Biochemist: The feature that stands out at this site is a lone phenylalanine, the only aromatic side chain on a surface otherwise rich in arginine and glutamate. The target is a bacterial HPr domain-containing protein, and the binder is a nanobody.
Target sequence: MSAAPTVEKQFTVRSELGLHARPAGRLASIAGRFECEITLGRGDEWVSGSSVLSILCLAAIQGTTLRVRAIGADAEQAVMELGALIESEDDEANSGSA
Starting nanobody, our first template: DVQLVESGGGLVQAGGSLGLSCAASGTISSTYVMGWYRQAPGKQREMVATSTSGGDTAYADSAKGRFTISRDNAKNTVYLQMNSLKPEDTAVYYCNYVKVSYSSPNIEYWGQGTQVTVSS

In silico complex, binder last:
């Protein structure tokens, strides 16, 4: 019944290693900090954006187009932060030089 | 750390235009989300427009068709072109930068804000 906004945008996996456990964990962590429901889609498969295992099951490799869907008050920011991570490179974070 | 400097705010007549800019400096990440939020007196801060380092953009419904976010990656600067301004757009506009990485939690930075006042 609530008229919460729905936001959906597409992002392309950039990492040569795909959405492996590290970015999958980061995605779930980001999703858990927002007051909205988040799902990730690959083709016809949609999974909870809050579940690392579900995200890994998408088997998203480099070049895969994922849709990020969010419903809730923070939906726009959530989609943008998740999308930025999906499109980030796999190198260590730039601060991980040690 | 990241420092944000907003500029471009001011007083403008309804129907007019105003451009905001926000320059980021310091330890700039390769992946980030930058954008603009605003807060009117007595209201909660709300997103206006955001852009990822990769070029994706998002707009609040109230901004669509009137506002355009753009980026200059060489200068780590985002711009908000605001057209067809209404008194309802009166608010303090804040620049936001969110550092995104695989290895650590997102870190969020805010500018000090710039006042936009739209008179009728």
């Amino acid at each position: 019944m609530s008229a919460a906004p729905t936001v959906e945008k597409q992002f392309t996996v950039r990492s040569e290693l795909g959405l492996h456990a590290r970015p999958a964990g980061r995605l779930a962590s980001i999703a858990g900090r927002f007051e909205c429901e988040i799902t990730l889609g690959r083709g016809d498969e949609w999974v909870s954006g809050s579940s690392v295992l579900s995200i890994l099951c998408l088997a998203a490799i480099q070049g895969t187009t994922l849709r990020v869907r969010a419903i809730g008050a923070d939906a726009e920011q959530a989609v943008m932060e998740l999308g930025a991570l999906i499109e980030s490179e796999d190198d260590e974070a730039n601060s991980g030089s040690a | 750390d990241v420092q944000l400097v907003e500029s471009g705010g001011g007083l403008v007549q309804a129907g007019g235009s105003l451009g905001l800019s926000c320059a980021a400096s310091g330890t700039i990440s390769s992946t980030y989300v930058m954008g603009w939020y605003r807060q009117a007196p007595g209201k909660q801060r709300e997103m206006v427009a955001t852009s990822t380092s990769g070029g994706d953009t998002a707009y609040a419904d109230s901004a669509k068709g009137r506002f355009t976010i753009s980026r200059d990656n060489a200068k780590n600067t985002v711009y908000l072109q605001m057209n067809s301004l209404k008194p309802e757009d009166t608010a303090v506009y804040y620049c936001n930068y969110v550092k995104v990485s695989y290895s650590s939690p997102n870190i969020e930075y805010w500018g000090q804000g710039t006042q936009v006042t739209v008179s009728s």
Residues are numbered sequentially along each chain, so the nanobody numbers follow no antibody scheme. Where does the phenylalanine sit, and what surrounds it?

Structural biologist: It is the target's Phe11, on a strand beside Val7 and Lys9. The helices next to it supply Met80, Ala84 and Leu85, ringed by Glu76, Glu81 and Glu87, with Arg22, Arg26 and Arg33 further along. In the template, the nanobody's CDR2 covers Phe11 and Met80, while its CDR3 reaches the arginines. All of this, structures and effects alike, comes from computer prediction and has not been tested by experiment.

Biochemist: Start in CDR3. Ser104 of the binder makes a backbone hydrogen bond to the target's Arg26. Is serine 104 to threonine a favourable change for binding the target?

Structural biologist: Neutral, by prediction: neither favourable nor harmful, so the template stays as it is. Thr104 keeps the backbone hydrogen bond to Arg26. Threonine adds only a methyl group to serine, and the bond doesn't depend on the side chain, which probably explains the small effect. Elsewhere, binder Thr50 loses its packing against Met80.

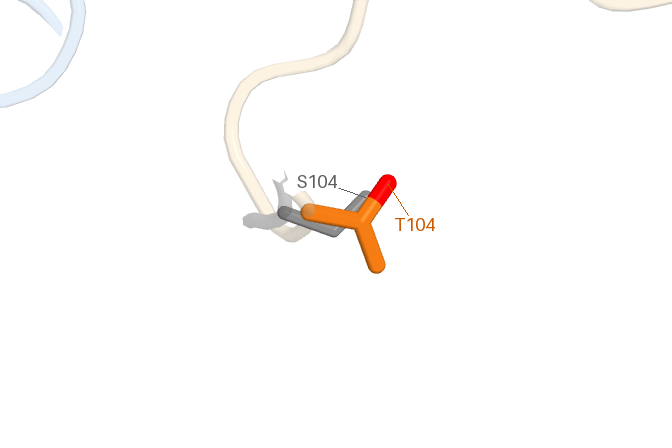
Close-up of serine 104 to threonine, with the old side chain in gray, the new one in orange and the target in blue; no target residue is close enough to be drawn. In every panel, a dashed line is a polar contact in that particular model; some don't hold up in repeat predictions, and the text doesn't count them.

Biochemist: The next mutant pairs alanine 58 to serine, in CDR2, with serine 103 to glycine, in CDR3. Ala58 packs against the target's Met80, and Ser103 only grazes Arg22. Is this pair a gain-of-affinity substitution?

Structural biologist: No, it is predicted to reduce affinity severely, and the template is kept. The model no longer places either residue reliably against the target, so there are no new contacts to read. A polar hydroxyl facing Met80 is a plausible part of the problem, but the two mutations can't be separated.

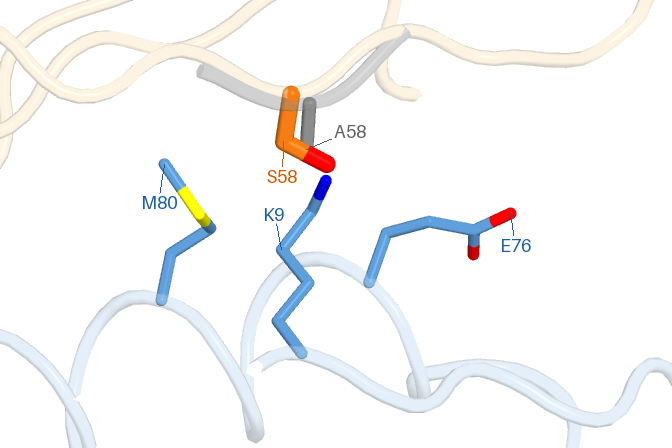
Close-up of alanine 58 to serine, the variant laid onto the earlier design's pose, with the target's Lys9, Glu76 and Met80.

Biochemist: Assess whether a mutant with valine 100 to isoleucine and tyrosine 102 to asparagine is likely to gain or lose affinity. Both are in CDR3. Val100 packs against the target's Ala84 and Leu85. Tyr102 covers Arg22, Pro23, Leu85, Ser88 and Asp90, and its side chain hydrogen-bonds to the backbone of Ser88.

Structural biologist: Likely to lose affinity, so neither mutation is carried forward. Ile100 keeps Ala84 and Leu85 and adds Glu81. Asn102 is left with only Pro23 and Asp91. The loss plausibly comes from giving up the broad aromatic ring at 102, though the pair was predicted only together.

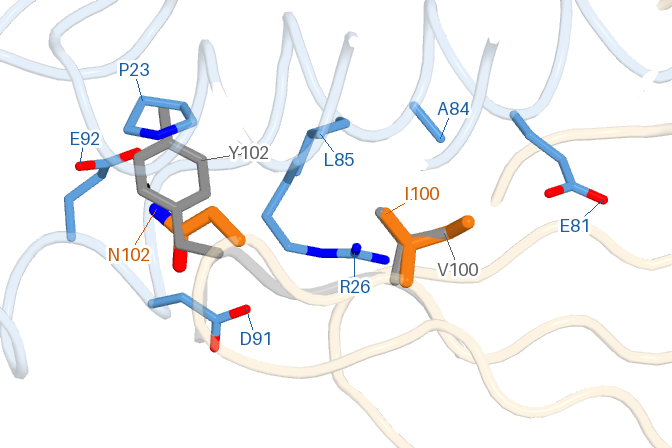
Close-up of valine 100 to isoleucine and tyrosine 102 to asparagine, with target residues including Pro23, Glu81, Ala84, Leu85 and Asp91.

Biochemist: Tyr102 again, still with that wide set of contacts, now changed to leucine, along with serine 104 to proline. Ser104 still offers its backbone to the target's Arg26. What is the effect on how well the binder recognises the target?

Structural biologist: Recognition is predicted to suffer badly, and the template stands. Neither new residue has a dependable position at the interface. Leucine is greasy but has neither the ring nor the hydroxyl of tyrosine, which may contribute. Proline's stiff backbone could equally be at fault, and nothing here tells them apart.

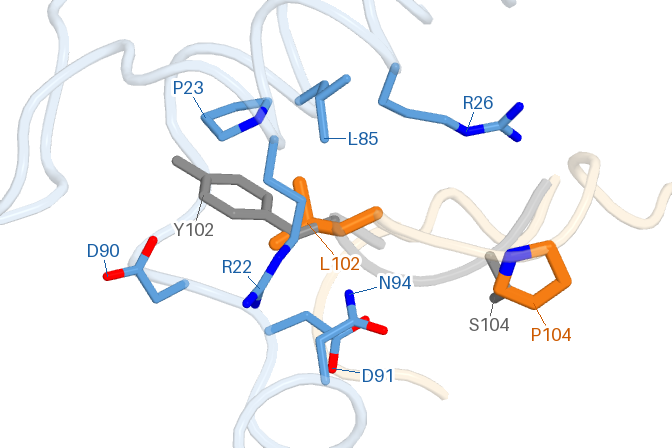
Close-up of tyrosine 102 to leucine and serine 104 to proline, with target residues including Arg22, Pro23, Arg26, Leu85 and Asp90.

Biochemist: Now a triple mutant: aspartate 56 to serine, threonine 57 to valine, and serine 104 to threonine. Asp56 packs against the target's Phe11 but sits close to Glu87, a like charge. Thr57 makes a backbone hydrogen bond to Lys9, and Ser104 does the same to Arg26. Is the combination favourable?

Structural biologist: Yes, favourable by prediction, and all three mutations enter the template. Ser56 still packs on Phe11 and now hydrogen-bonds to Glu87. Val57 and Thr104 keep their backbone bonds, and binder Thr52 gains a hydrogen bond to Glu87. Some contacts go, including the one from Tyr37 to Gln77. Removing the clash of negative charges at 56 is the likeliest reason, but the three came together. Threonine 104 made little difference alone.

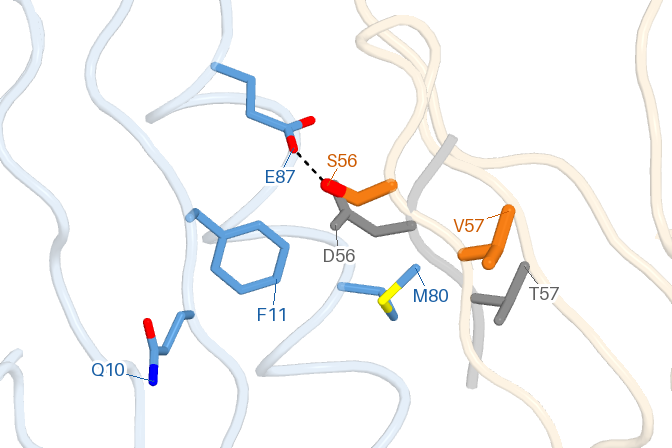
Close-up of aspartate 56 to serine and threonine 57 to valine, with the target's Gln10, Phe11, Met80 and Glu87.

Biochemist: On that template, glycine 55 to asparagine comes with tyrosine 102 to proline. Gly55 sits at the fringe of the target's Glu87, and Tyr102 now packs on Arg22, Pro23, Leu85 and Asp91. Is this a gain-of-affinity mutant?

Structural biologist: No, the prediction is reduced affinity, and both mutations are dropped. Asn55 still does little more than brush Glu87. Pro102 moves to Arg26 and Ile30, with a backbone hydrogen bond to Arg33, and Thr104 gains one to Arg33 as well. The new bonds evidently don't compensate. Loss of the tyrosine ring is a reasonable suspect, with asparagine 55 not excluded.

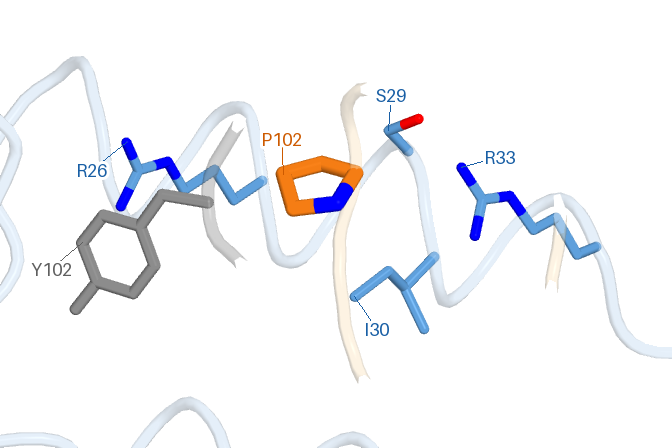
Close-up of tyrosine 102 to proline, the old binder laid onto the new pose, with the target's Arg26, Ser29, Ile30 and Arg33.

Biochemist: Assess serine 51 to aspartate, in CDR2. Ser51 has only marginal contact with the target's Met80. Is the mutant likely to gain or lose affinity?

Structural biologist: Likely to lose affinity, so Ser51 stays. Asp51 touches Met80 no more than serine did, and a new backbone hydrogen bond from Tyr102 to Arg26 doesn't rescue it. The probable reason is a negative charge placed near a greasy methionine on a glutamate-rich face.

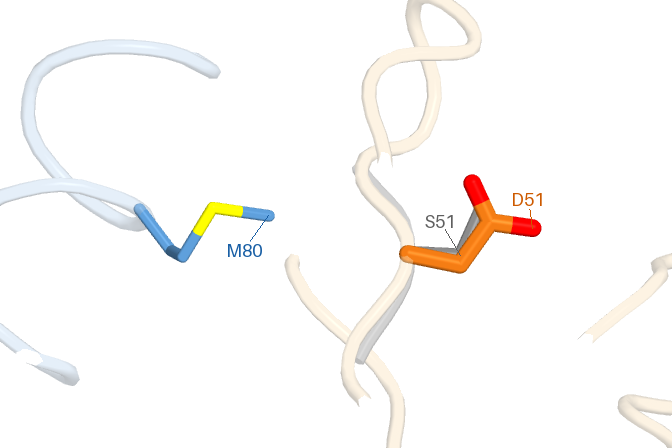
Close-up of serine 51 to aspartate, with the target's Met80.

Biochemist: Valine 100 to isoleucine returns, this time alone. In the current template Val100 packs on the target's Leu85. How does the mutation affect recognition?

Structural biologist: Recognition is predicted to improve, and Ile100 joins the template. Its listed packing moves from Leu85 to Glu81, which doesn't obviously explain a gain. The extra greasy bulk may simply fill the site better. The result also makes asparagine 102 the likelier culprit in the earlier pair, although the template has changed since then.

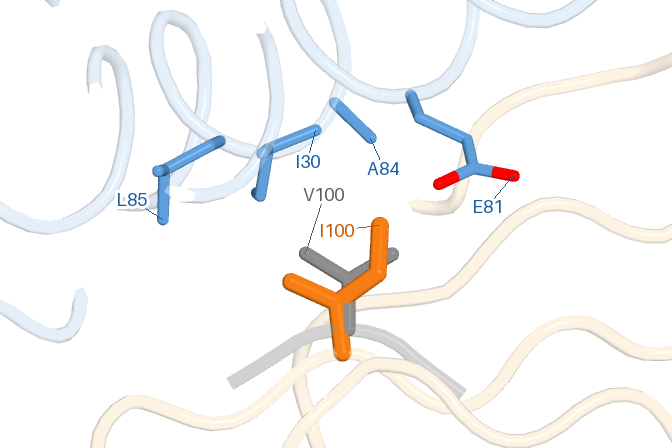
Close-up of valine 100 to isoleucine, with the target's Ile30, Glu81, Ala84 and Leu85.

Biochemist: Back to CDR2. Ser56 packs on the target's Phe11 and hydrogen-bonds to Glu87. Is serine 56 to asparagine, another uncharged polar residue, a favourable change?

Structural biologist: No, unfavourable, and by a wide margin in the prediction, so Ser56 is retained. Asn56 keeps both of those contacts, so the trouble shows elsewhere. Thr31 loses its hydrogen bond to Ser88, Gly54 its backbone bond to Arg14, and Tyr102 its packing on Arg26. Ile100 gains Ala84 and Leu85, and Tyr102 gains Asp90, without making up the difference. Perhaps the larger side chain shifts the binder slightly.

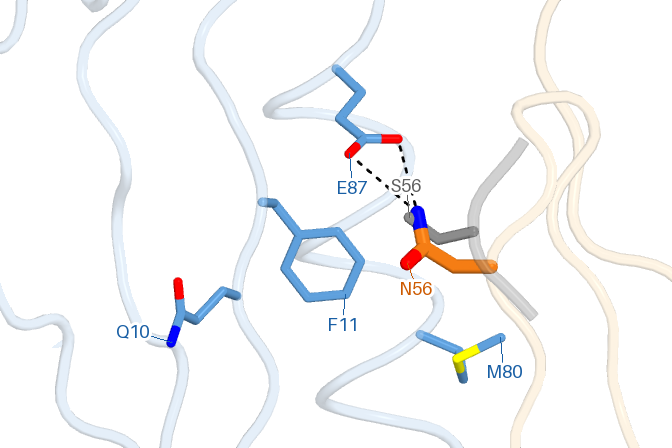
Close-up of serine 56 to asparagine, with the target's Gln10, Phe11, Met80 and Glu87.

Biochemist: In CDR1, Tyr32 lies at the margin of the interface, near the target's Ala84. Is tyrosine 32 to aspartate a gain-of-affinity substitution?

Structural biologist: No, it is predicted to reduce affinity, and Tyr32 remains. Asp32 has the same slight contact with Ala84, but Ser101 loses its backbone hydrogen bond to Arg26, and Tyr102 loses Pro23 and Asp91. Replacing an aromatic ring with a negative charge probably suits this acidic neighbourhood poorly.

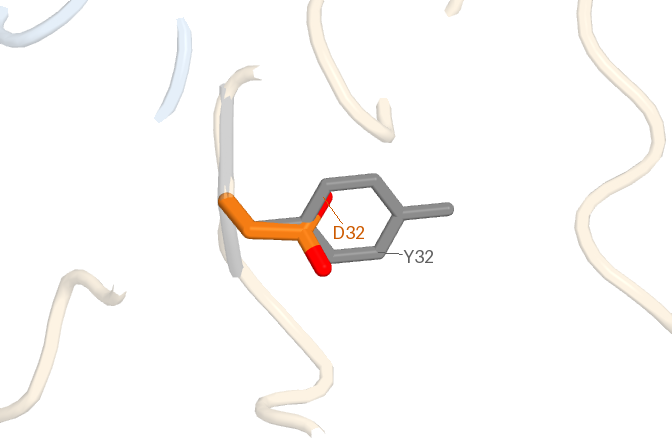
Close-up of tyrosine 32 to aspartate; no target residue is close enough to be drawn.

Biochemist: Next, two enlargements together: alanine 58 to leucine and isoleucine 100 to phenylalanine. Ala58 packs on the target's Lys9 and Met80, and Ile100 on Glu81. Is affinity likely to rise or fall?

Structural biologist: Likely to rise, according to the model, and both mutations are carried forward. Leu58 reaches Val7, Glu76 and Met80, while Phe100 covers Ile30, Glu81 and Ala84. Tyr102 gives up Pro23, Leu85 and Asp91. More greasy surface at both positions is the natural explanation, but their shares can't be divided.

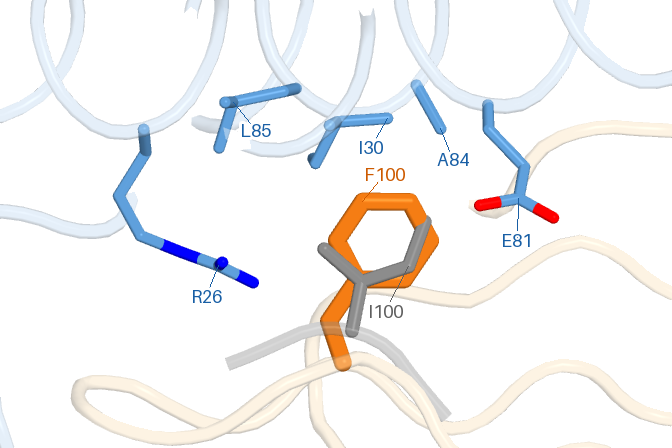
Close-up of isoleucine 100 to phenylalanine, with the target's Arg26, Ile30, Glu81, Ala84 and Leu85.

Biochemist: Ser51 again, still only skimming the target's Met80. What does serine 51 to tyrosine do to recognition?

Structural biologist: Recognition looks essentially the same in the prediction, so the template keeps Ser51. Tyr51 also makes only glancing contact with Met80. A large neutral residue seems tolerated here, whereas the negative charge of aspartate was not.

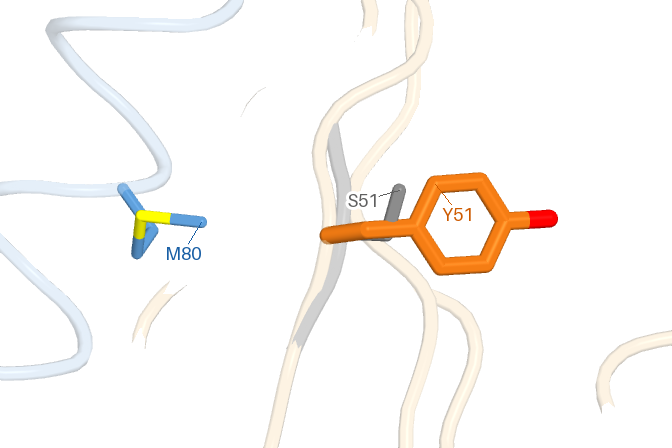
Close-up of serine 51 to tyrosine, with the target's Met80.

Biochemist: Thr52 packs on the target's Met80 and Ala84 and hydrogen-bonds to Glu87. Is threonine 52 to methionine favourable?

Structural biologist: No, strongly unfavourable by prediction, and Thr52 stays. The model can't settle Met52 against the target. Methionine has no hydroxyl to replace the hydrogen bond to Glu87, which is a likely part of the cost.

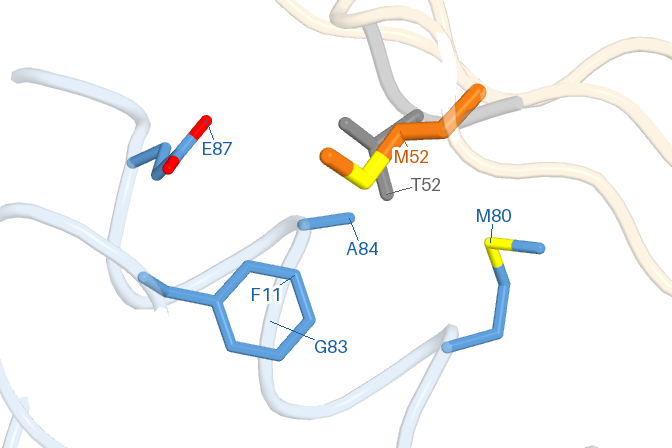
Close-up of threonine 52 to methionine, with the target's Phe11, Met80, Gly83, Ala84 and Glu87.

Biochemist: Leu58 packs on the target's Val7, Glu76 and Met80. Is leucine 58 to tryptophan, larger still, a gain-of-affinity substitution?

Structural biologist: No, the model expects a large loss of affinity, and Leu58 is kept. Trp58 holds Glu76 and Met80 but drops Val7, while Thr31 picks up packing on Ser88. The indole is probably too bulky for this spot.

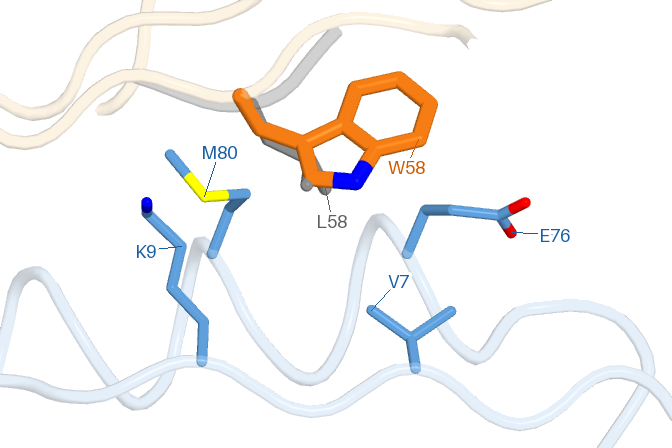
Close-up of leucine 58 to tryptophan, with the target's Val7, Lys9, Glu76 and Met80.

Biochemist: Assess a triple mutant: glycine 55 to serine, valine 57 to histidine, and phenylalanine 100 to leucine. Gly55 barely meets the target's Glu87, Val57 gives a backbone hydrogen bond to Lys9, and Phe100 packs on Ile30, Glu81 and Ala84.

Structural biologist: Likely to lose affinity, so none of the three is adopted. Ser55 has no lasting contact, and His57 keeps the backbone bond. Leu100 holds Glu81 and gains Leu85 but gives up Ile30 and Ala84. Thr104 gains a backbone bond to Arg26, while Pro105 loses its packing on Arg33. The smaller side chain at 100 may matter most, but the mutant doesn't isolate it.

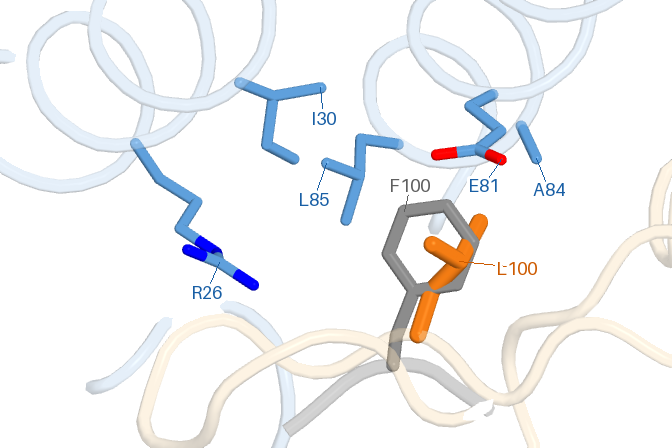
Close-up of phenylalanine 100 to leucine, with the target's Arg26, Ile30, Glu81, Ala84 and Leu85.

Biochemist: Another triple: threonine 52 to valine, serine 56 to leucine, and proline 105 to leucine. Thr52 and Ser56 both hydrogen-bond to the target's Glu87, with Thr52 also packing on Met80 and Ala84 and Ser56 on Phe11. Pro105 packs on Arg33. How does recognition fare?

Structural biologist: Recognition is predicted to suffer severely, and the template is unchanged. None of the new residues has a trustworthy position. Valine and leucine can't replace the two side-chain hydrogen bonds to Glu87, a likely contributor, though leucine 105 may share the blame.

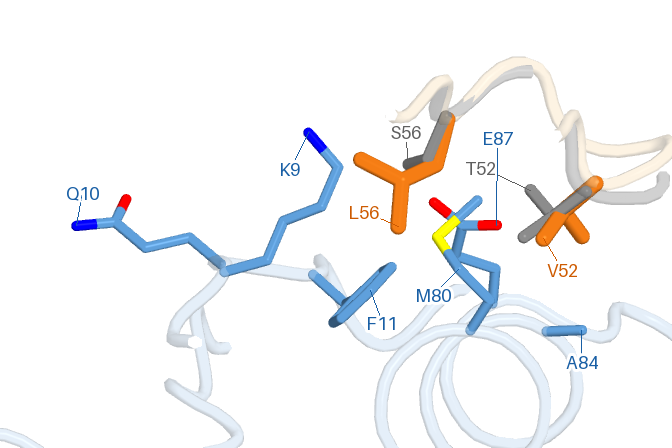
Close-up of threonine 52 to valine and serine 56 to leucine, the variant laid onto the earlier design's pose, with target residues including Phe11, Met80, Ala84 and Glu87.

Biochemist: So which design is best overall, and what does it teach?

Structural biologist: The best is the template that gained Leu58 and Phe100, which also carries Ser56, Val57 and Thr104. It is predicted to bind far better than the starting nanobody, with a confidently modelled interface.
Best design: DVQLVESGGGLVQAGGSLGLSCAASGTISSTYVMGWYRQAPGKQREMVATSTSGGSVLYADSAKGRFTISRDNAKNTVYLQMNSLKPEDTAVYYCNYVKFSYSTPNIEYWGQGTQVTVSS

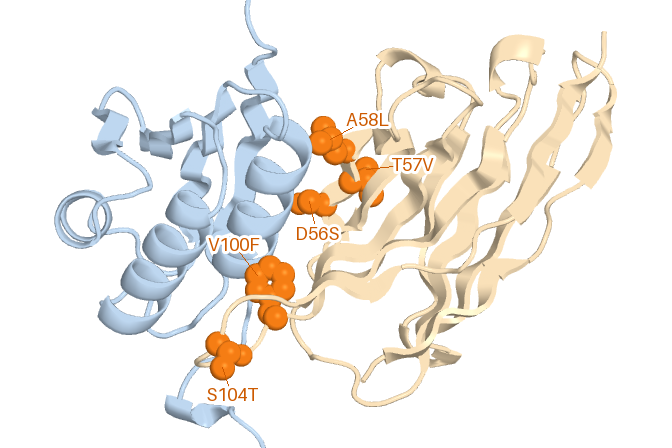
The whole final complex, with the target in pale blue, the binder in pale orange and the side chains that differ from the start as orange spheres.

Biochemist: What does this target want from a binder?

Structural biologist: The predictions favor a CDR2 that is small and polar beside Glu87 and greasy beside Met80. Position 52 suits threonine, and both hydroxyl-free replacements fare badly, one of them in company. Position 56 favors serine: aspartate brings a like charge, and asparagine fails despite keeping its contacts. Position 58 favors leucine, with serine doubtful and tryptophan apparently too large.

In CDR3, position 100 favors greasy bulk. Isoleucine improves on valine by itself, and phenylalanine does well alongside Leu58. Tyr102 looks worth keeping for its contact with Arg22, since asparagine, leucine and proline all accompany losses, though never alone. Backbone hydrogen bonds to Lys9 and Arg26 tolerate some side-chain changes, but proline at 104 is a risk.

The main thing to avoid is added negative charge near the target's glutamates, as aspartate at 32 or 51 suggests. Contact lists alone are also an incomplete guide, as asparagine 56 shows.